An arginine on a loop of the bacterial long-chain acyl-CoA thioesterase TesC stands out at this site, hydrogen-bonding to the backbone of a 68-residue minibinder. The starting binder also pairs a strand with a target strand and lays its helices over the neighboring surface. All complexes here are computer models, and the binding outcomes are predicted from them, not measured.

Target: MKKQVYTYPITIKEVYLDLYGHVNNATYLTLFEEARWDLSNQNGYGVEKIKETGQGPVILEVTMRFLKELRLRDKINIETSVVSYEKKIGKLLQKMVRESEICCTAEFTIGLFDLKERKLIPPTPEWLKVIGYSVET

Starting binder: SRIRAYIDDDGNLVVTVRFADEEELEELFSKFSPDADLDDLFAALMQVEKRRQAKMKAALKSVRFFFR

Modelled complex:
Amino acid sequence: MKKQVYTYPITIKEVYLDLYGHVNNATYLTLFEEARWDLSNQNGYGVEKIKETGQGPVILEVTMRFLKELRLRDKINIETSVVSYEKKIGKLLQKMVRESEICCTAEFTIGLFDLKERKLIPPTPEWLKVIGYSVET
Amino acid sequence: SRIRAYIDDDGNLVVTVRFADEEELEELFSKFSPDADLDDLFAALMQVEKRRQAKMKAALKSVRFFFR
Repeated sequence: MKKQVYTYPITIKEVYLDLYGHVNNATYLTLFEEARWDLSNQNGYGVEKIKETGQGPVILEVTMRFLKELRLRDKINIETSVVSYEKKIGKLLQKMVRESEICCTAEFTIGLFDLKERKLIPPTPEWLKVIGYSVET
Repeated sequence: SRIRAYIDDDGNLVVTVRFADEEELEELFSKFSPDADLDDLFAALMQVEKRRQAKMKAALKSVRFFFR
């Protein structure tokens, strides 16, 4: 199995801080989401593709680990990769990395939802390619 | 249940938020007729995602002040 790691660089700015000068826990989730949309758009699976295929990703669960606090002006890379995909259920891992330090992780349990069948389906080859989970032959 | 938070052995905050399973998604979409327009089904899927994000953000906000 060959996996790709997608990287989304961010600098922590004043707009991410709450009134007490901290990056609150909900903002971490928002930044992870930005990175996922960036990945999807770069790889051609944005909103328009979801409409065309009738198939879109859904999140069933997330586990977040808060390891080190992010500070104003920190430069981080949000790394996104697929951990596994078994039948209908995939695991996606995101990390916020500052100078080789992992500051926060999020593991998402995901699936691909088919609007016509109104069910989760196994991942299509196109979806696997978009999220960087391919098998070398 | 749907939200679990704990401090791990290294002293780090860990939060799990469970939003939906396959049955819950199927139940939501059972409200549409078999011939429903794909645009309506697409809008429903986007609403599921919007609601999921709101629930996850609320859960993460509630644990911030207790652990760091």

That arginine is target R118. Target residues are always labelled as such, and all others belong to the binder. Each trial makes substitutions in the current lead, initially the starting binder, and is compared with it. Substitutions carry forward only when the trial is favored.

Problem: What does N12D/L25R do, adding charges to the pairing strand and first helix?

Solution: The calculation disfavors it. D12 still touches target L67, and R25 still meets target F113. However, A20 loses its backbone hydrogen bond to target L60, and E22 loses its salt bridge to target K88 and its contact with target L120. Arginine may suit this nonpolar patch poorly and unsettle its neighbors.

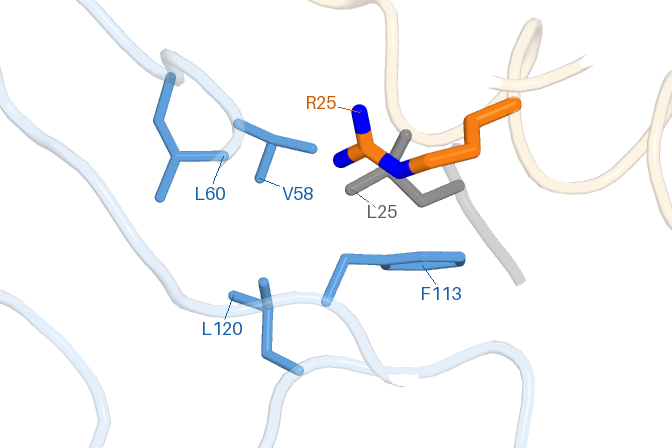
L25R beside target V58, L60, F113 and L120, with the old side chain gray, the new one orange and target residues blue. In every panel, a dashed line is a polar contact in that particular model; a bond that most other predictions lack is treated as absent in the text.

Problem: How does F19Y/F67P fare, changing the loop after the pairing strand and the tail?

Solution: The calculation rates it about level with the current lead. Y19 keeps phenylalanine's packing and backbone hydrogen bond with target L60, so the added hydroxyl seems tolerated. Neither residue at position 67 has a lasting contact, though neighboring F66 now reaches target F66 and L67.

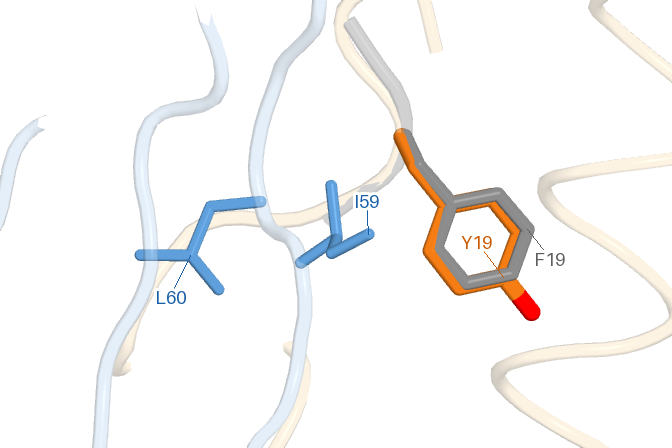
F19Y with target I59 and L60.

Problem: What happens with N12D/R64K, in the pairing strand and tail?

Solution: It is neither favored nor disfavored. Aspartate rests against target L67 as asparagine does, and position 64 stays unengaged. Since N12D is tolerated here, L25R becomes the likelier cause of the first trial's setback.

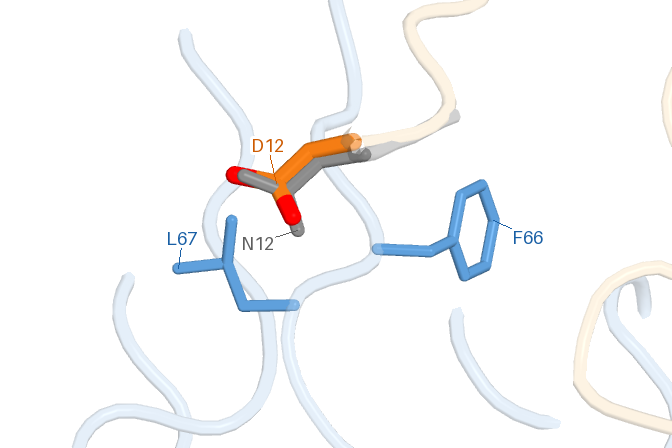
N12D with target F66 and L67.

Problem: What follows from L13F/F42L, adding a ring to the pairing strand and removing one from the second helix?

Solution: The calculation shows no clear preference. F13 preserves the backbone hydrogen bond and packing with target F66. The smaller L42 gives up target V47 and I50 but retains target K51 and L115, suggesting that the ring's full reach is dispensable.

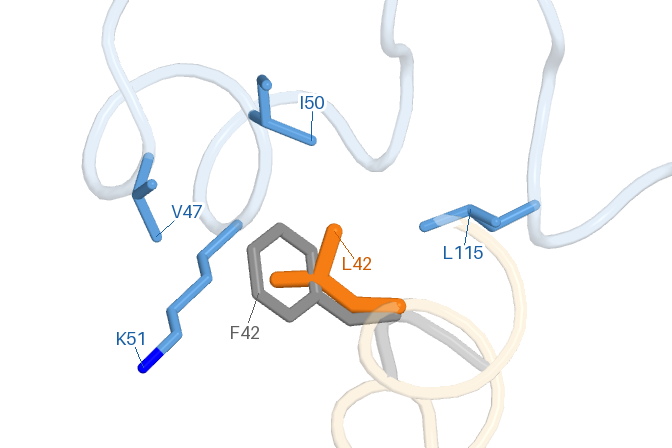
F42L with target V47, I50, K51 and L115.

Problem: And L13F/S33L/F42R, which also alters the loop between the helices?

Solution: This combination is disfavored. L33 keeps the backbone hydrogen bond to target R118, but R42 leaves target V47 and puts a positive charge near target K51. Repulsion at a largely nonpolar patch is a plausible cause, though it is not isolated: L45 also parts from target F113, and Q53 loses its hydrogen bond to target E33.

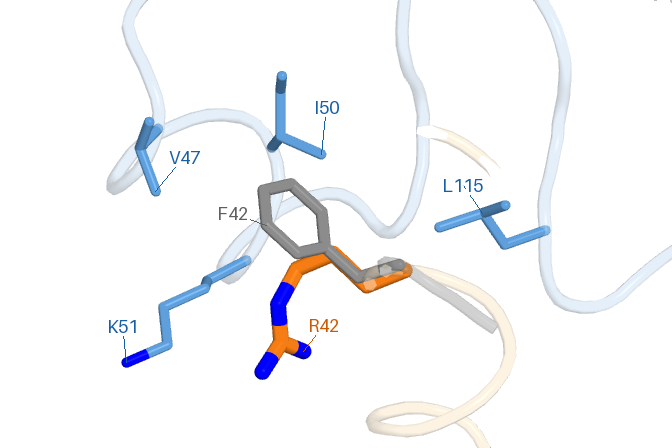
F42R with target V47, I50, K51 and L115.

Problem: How does L38Y/F42Y/R64S compare, with tyrosines in the second helix and serine in the tail?

Solution: It comes out about even. Y38 adds target G54 and L115 to leucine's contact with target K116, and S64 reaches target N25. Y42 holds target I50, K51 and L115 but loses target V47. Touching more of the target does not necessarily improve predicted binding.

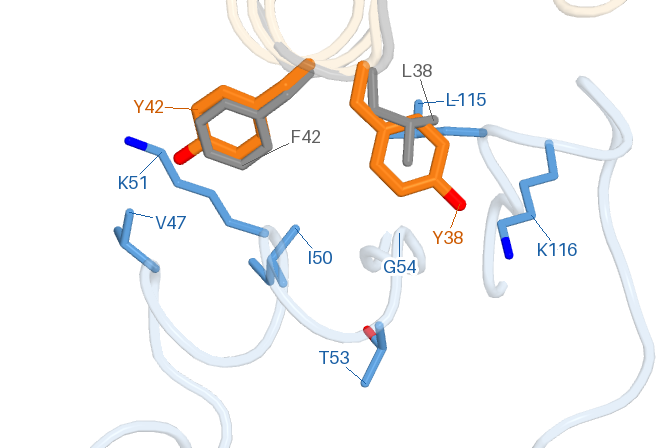
L38Y/F42Y with target V47, I50, K51, G54, L115 and K116.

Problem: What is the effect of E22K/L45P/R52H, spread over both helices?

Solution: It is disfavored by the calculation. Reversing the charge at position 22 removes the salt bridge to target K88. P45 loses leucine's packing against target F113 and L115, and H52 loses arginine's contact with target I59. Proline also lacks the amide hydrogen that a helix uses for bonding. Any of these changes could contribute.

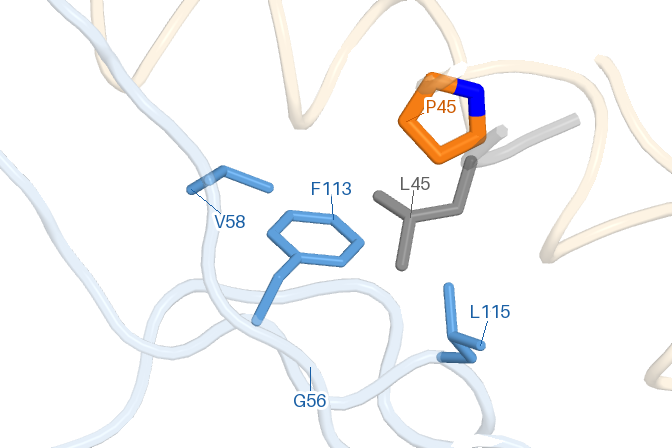
L45P with target G56, V58, F113 and L115.

Problem: What about L25F/S33H, in the first helix and the loop beyond it?

Solution: The prediction is essentially unchanged. F25 extends from target F113 to target V58 and L60, while L45 loses target F113, so the gain may be offset. H33 keeps the hydrogen bond to target R118, which uses the binder's backbone and so need not depend on serine.

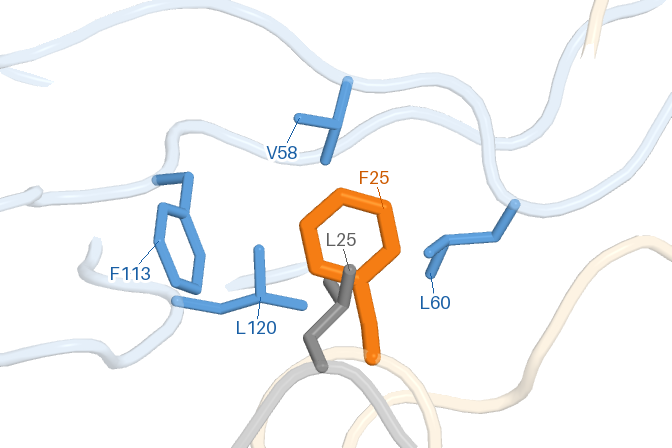
L25F with target V58, L60, F113 and L120.

Problem: How does V17F/S30Q/F66H fare, changing the pairing strand, first helix and tail?

Solution: The calculation favors it, and it becomes the current lead. F17 keeps valine's backbone hydrogen bond to target V62, while positions 30 and 66 have no persistent target contact before or after. Elsewhere, L25 gains target V58 and K57 gains target T30, but the hydrogen bonds from A20 to target L60 and Q53 to target E33 disappear. These contacts do not clearly explain the gain or single out a substitution.

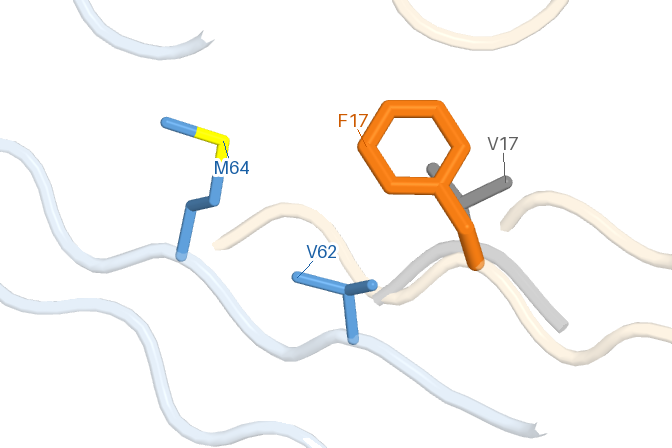
V17F with target V62 and M64.

Problem: What does V14P/V15A do in the middle of the pairing strand?

Solution: It is strongly disfavored. Where V14 lies against target R65, P14 only grazes target T63, M64 and R65. A15 retains the backbone hydrogen bond to target M64, but L13 loses its bond and packing with target F66, and R18 loses its salt bridge to target E61. Proline's constrained backbone probably distorts the strand, and alanine, a poorer strand former than valine, may add to the damage.

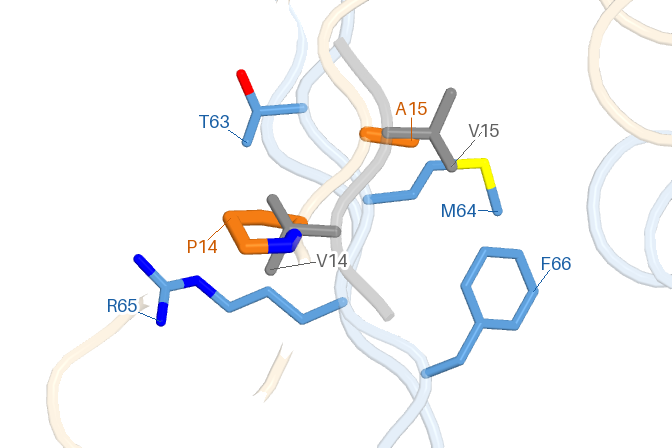
V14P/V15A with target T63, M64, R65 and F66.

Problem: What comes of F19Y/E49Q, after the pairing strand and in the second helix?

Solution: This pair is favored by the calculation and joins the current lead. Y19 adds target E61 and V62 to its contacts with target I59 and L60. Whereas E49 merely brushes the target strand, Q49 packs against target V58 and hydrogen-bonds to the backbone of target I59. A20 and Q53 also recover their hydrogen bonds. Glutamine's neutral amide can donate a hydrogen bond, unlike charged glutamate, which may explain the fit. F19Y made little difference earlier, but in another background, so the credit remains shared.

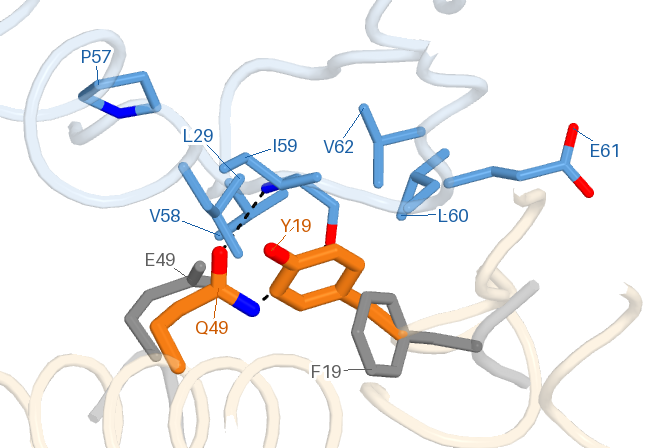
F19Y/E49Q with target V58, I59, L60, E61 and V62.

Problem: How does F17R/L38N fare, bringing polar groups to the pairing strand and second helix?

Solution: The calculation disfavors the pair. R17 maintains the backbone bond to target V62. N38 trades leucine's packing against target L115 and K116 for a hydrogen bond to the backbone of target K51, with which D39 now forms a salt bridge. Meanwhile L41 leaves target R118, and A20 loses its bond to target L60. The new polar contacts apparently do not repay these losses.

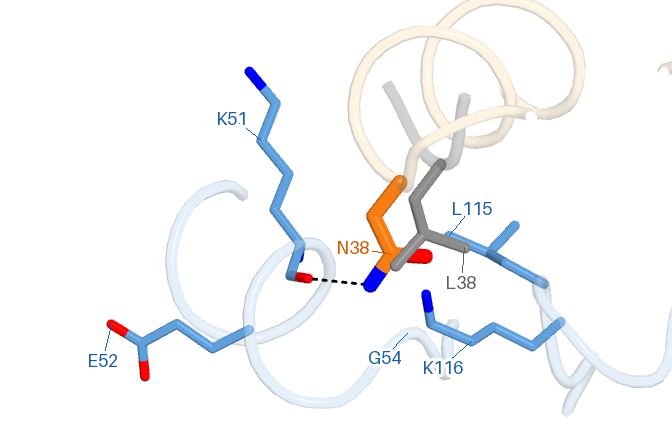
L38N with target K51, G54, L115 and K116.

Problem: What happens with the loop substitutions A20M/F67P?

Solution: The result is about level. M20 makes the same backbone hydrogen bond to target L60 as alanine. In the current lead F67 lies along target F66, L67, K68 and E69, and proline does likewise, so this contact does not seem to need an aromatic ring.

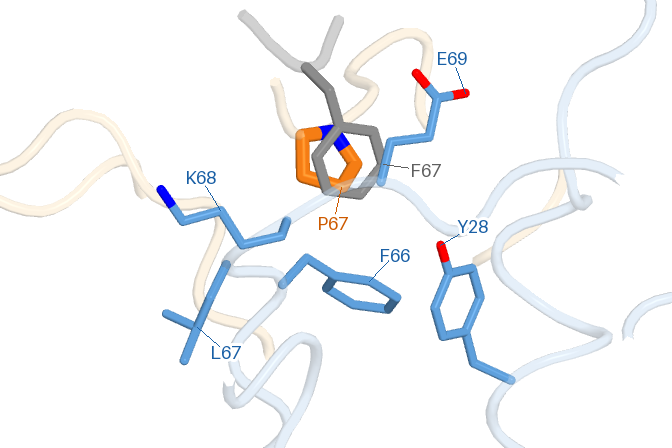
F67P with target F66, L67, K68 and E69.

Problem: What does F42I/L60E do, toward opposite ends of the second helix?

Solution: It is disfavored. I42 loses target V47, as the tolerated leucine and tyrosine do. Binder L60 sits against target N25, A26, L29 and F66, whereas E60 touches target N25 and bonds to the backbone of target A26, abandoning target L29 and F66. Charge on this nonpolar surface is the likelier problem, though isoleucine's branching could matter too.

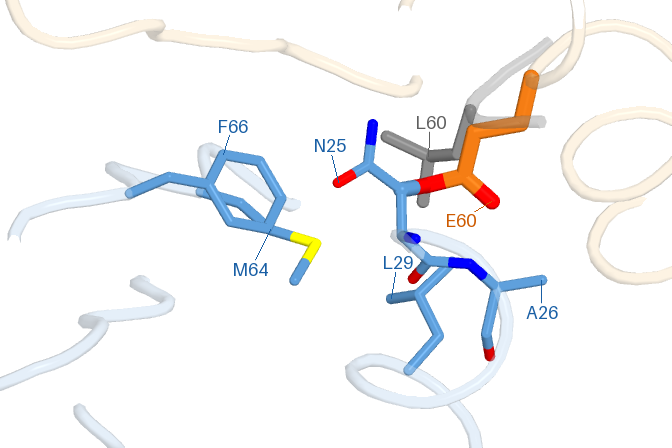
L60E with target N25, A26, L29, M64 and F66.

Problem: How does F29I/F67P compare, removing aromatic rings from the first helix and tail?

Solution: The calculation leans neither way. I29 keeps the packing against target F113 and R118 and the backbone hydrogen bond to the latter, while P67 preserves the tail's contacts. A smaller nonpolar side chain appears sufficient at position 29.

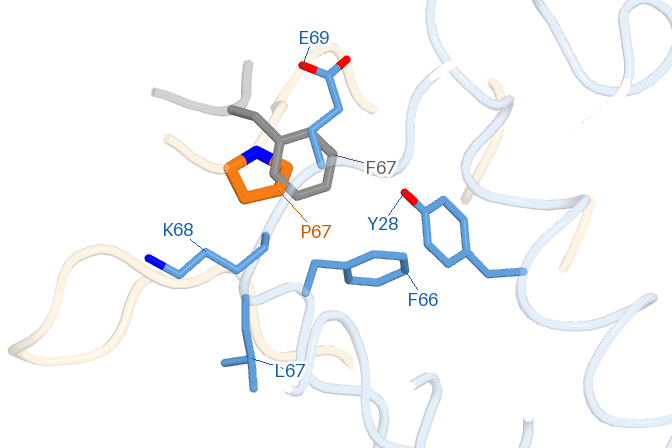
F67P with target Y28, F66, L67, K68 and E69.

Problem: What follows from N12D/V14I/R68K, in the pairing strand and at the chain's end?

Solution: It is neither favored nor disfavored. D12 stays against target L67, I14 stays against target R65, and position 68 remains unengaged. Isoleucine shares valine's preference for strands, which may be why it is tolerated where the proline variant is not.

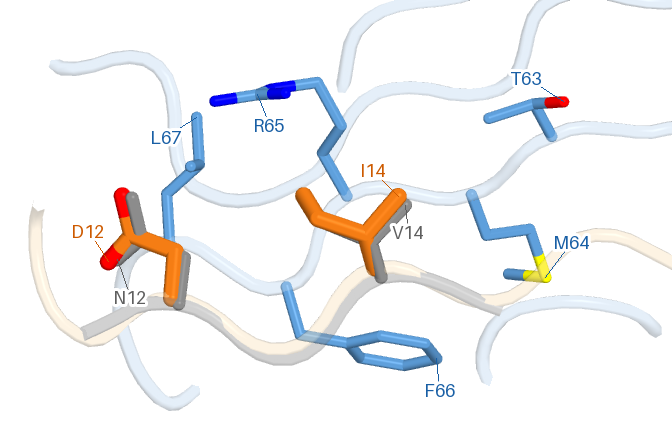
N12D/V14I with target T63, M64, R65, F66 and L67.

Problem: What is the effect of S33P/Q53S, in the connecting loop and second helix?

Solution: The calculation finds little difference. Proline still has a backbone carbonyl, and the hydrogen bond to target R118 survives. Q53 packs against target L29 and bonds to target E33, while the shorter serine only skims them, suggesting that these contacts are not essential.

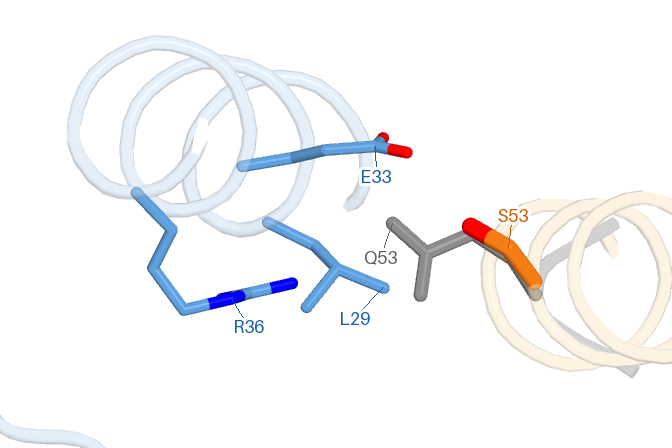
Q53S with target L29, E33 and R36.

The best design overall carries V17F/F19Y/S30Q/E49Q/F66H. The calculation favors it over the starting binder and models its interface with confidence.

Final binder: SRIRAYIDDDGNLVVTFRYADEEELEELFQKFSPDADLDDLFAALMQVQKRRQAKMKAALKSVRFHFR

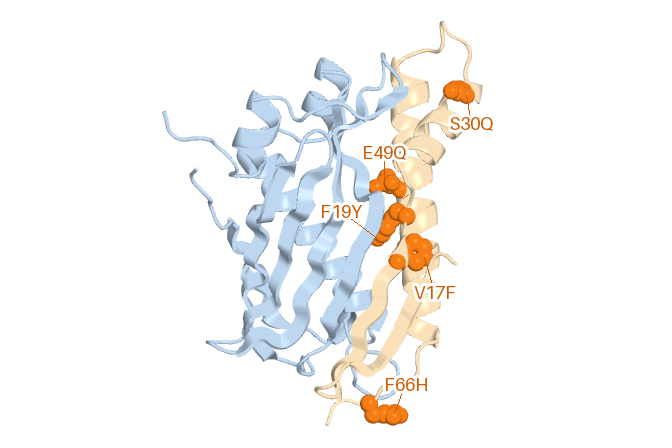
The final complex, with the target pale blue, the binder pale orange and the side chains that differ from the start as orange spheres.

Above all, the predictions favor an intact pairing strand, with the backbones of L13, V15, F17, Y19 and A20 bonded along target F66, M64, V62 and L60. Valine or isoleucine suits position 14. Beside this strand, they favor tyrosine at 19 together with neutral glutamine at 49. Phenylalanine at 17 is favored in company with Q30 and H66, for reasons that remain unclear.

On the helices, the predictions favor nonpolar or aromatic side chains at 25, 29, 38, 42 and 45, around target F113 and L115, and leucine at 60 against target L29 and F66. Glutamate at 22 complements target K88. Target R118 hydrogen-bonds to the binder's backbone, leaving latitude in the side chain at 33.

The disfavored designs suggest avoiding proline at 14 or 45, arginine at 17, 25 or 42, lysine at 22, asparagine at 38 and glutamate at 60. Each warning is an inference from substitutions made in combination.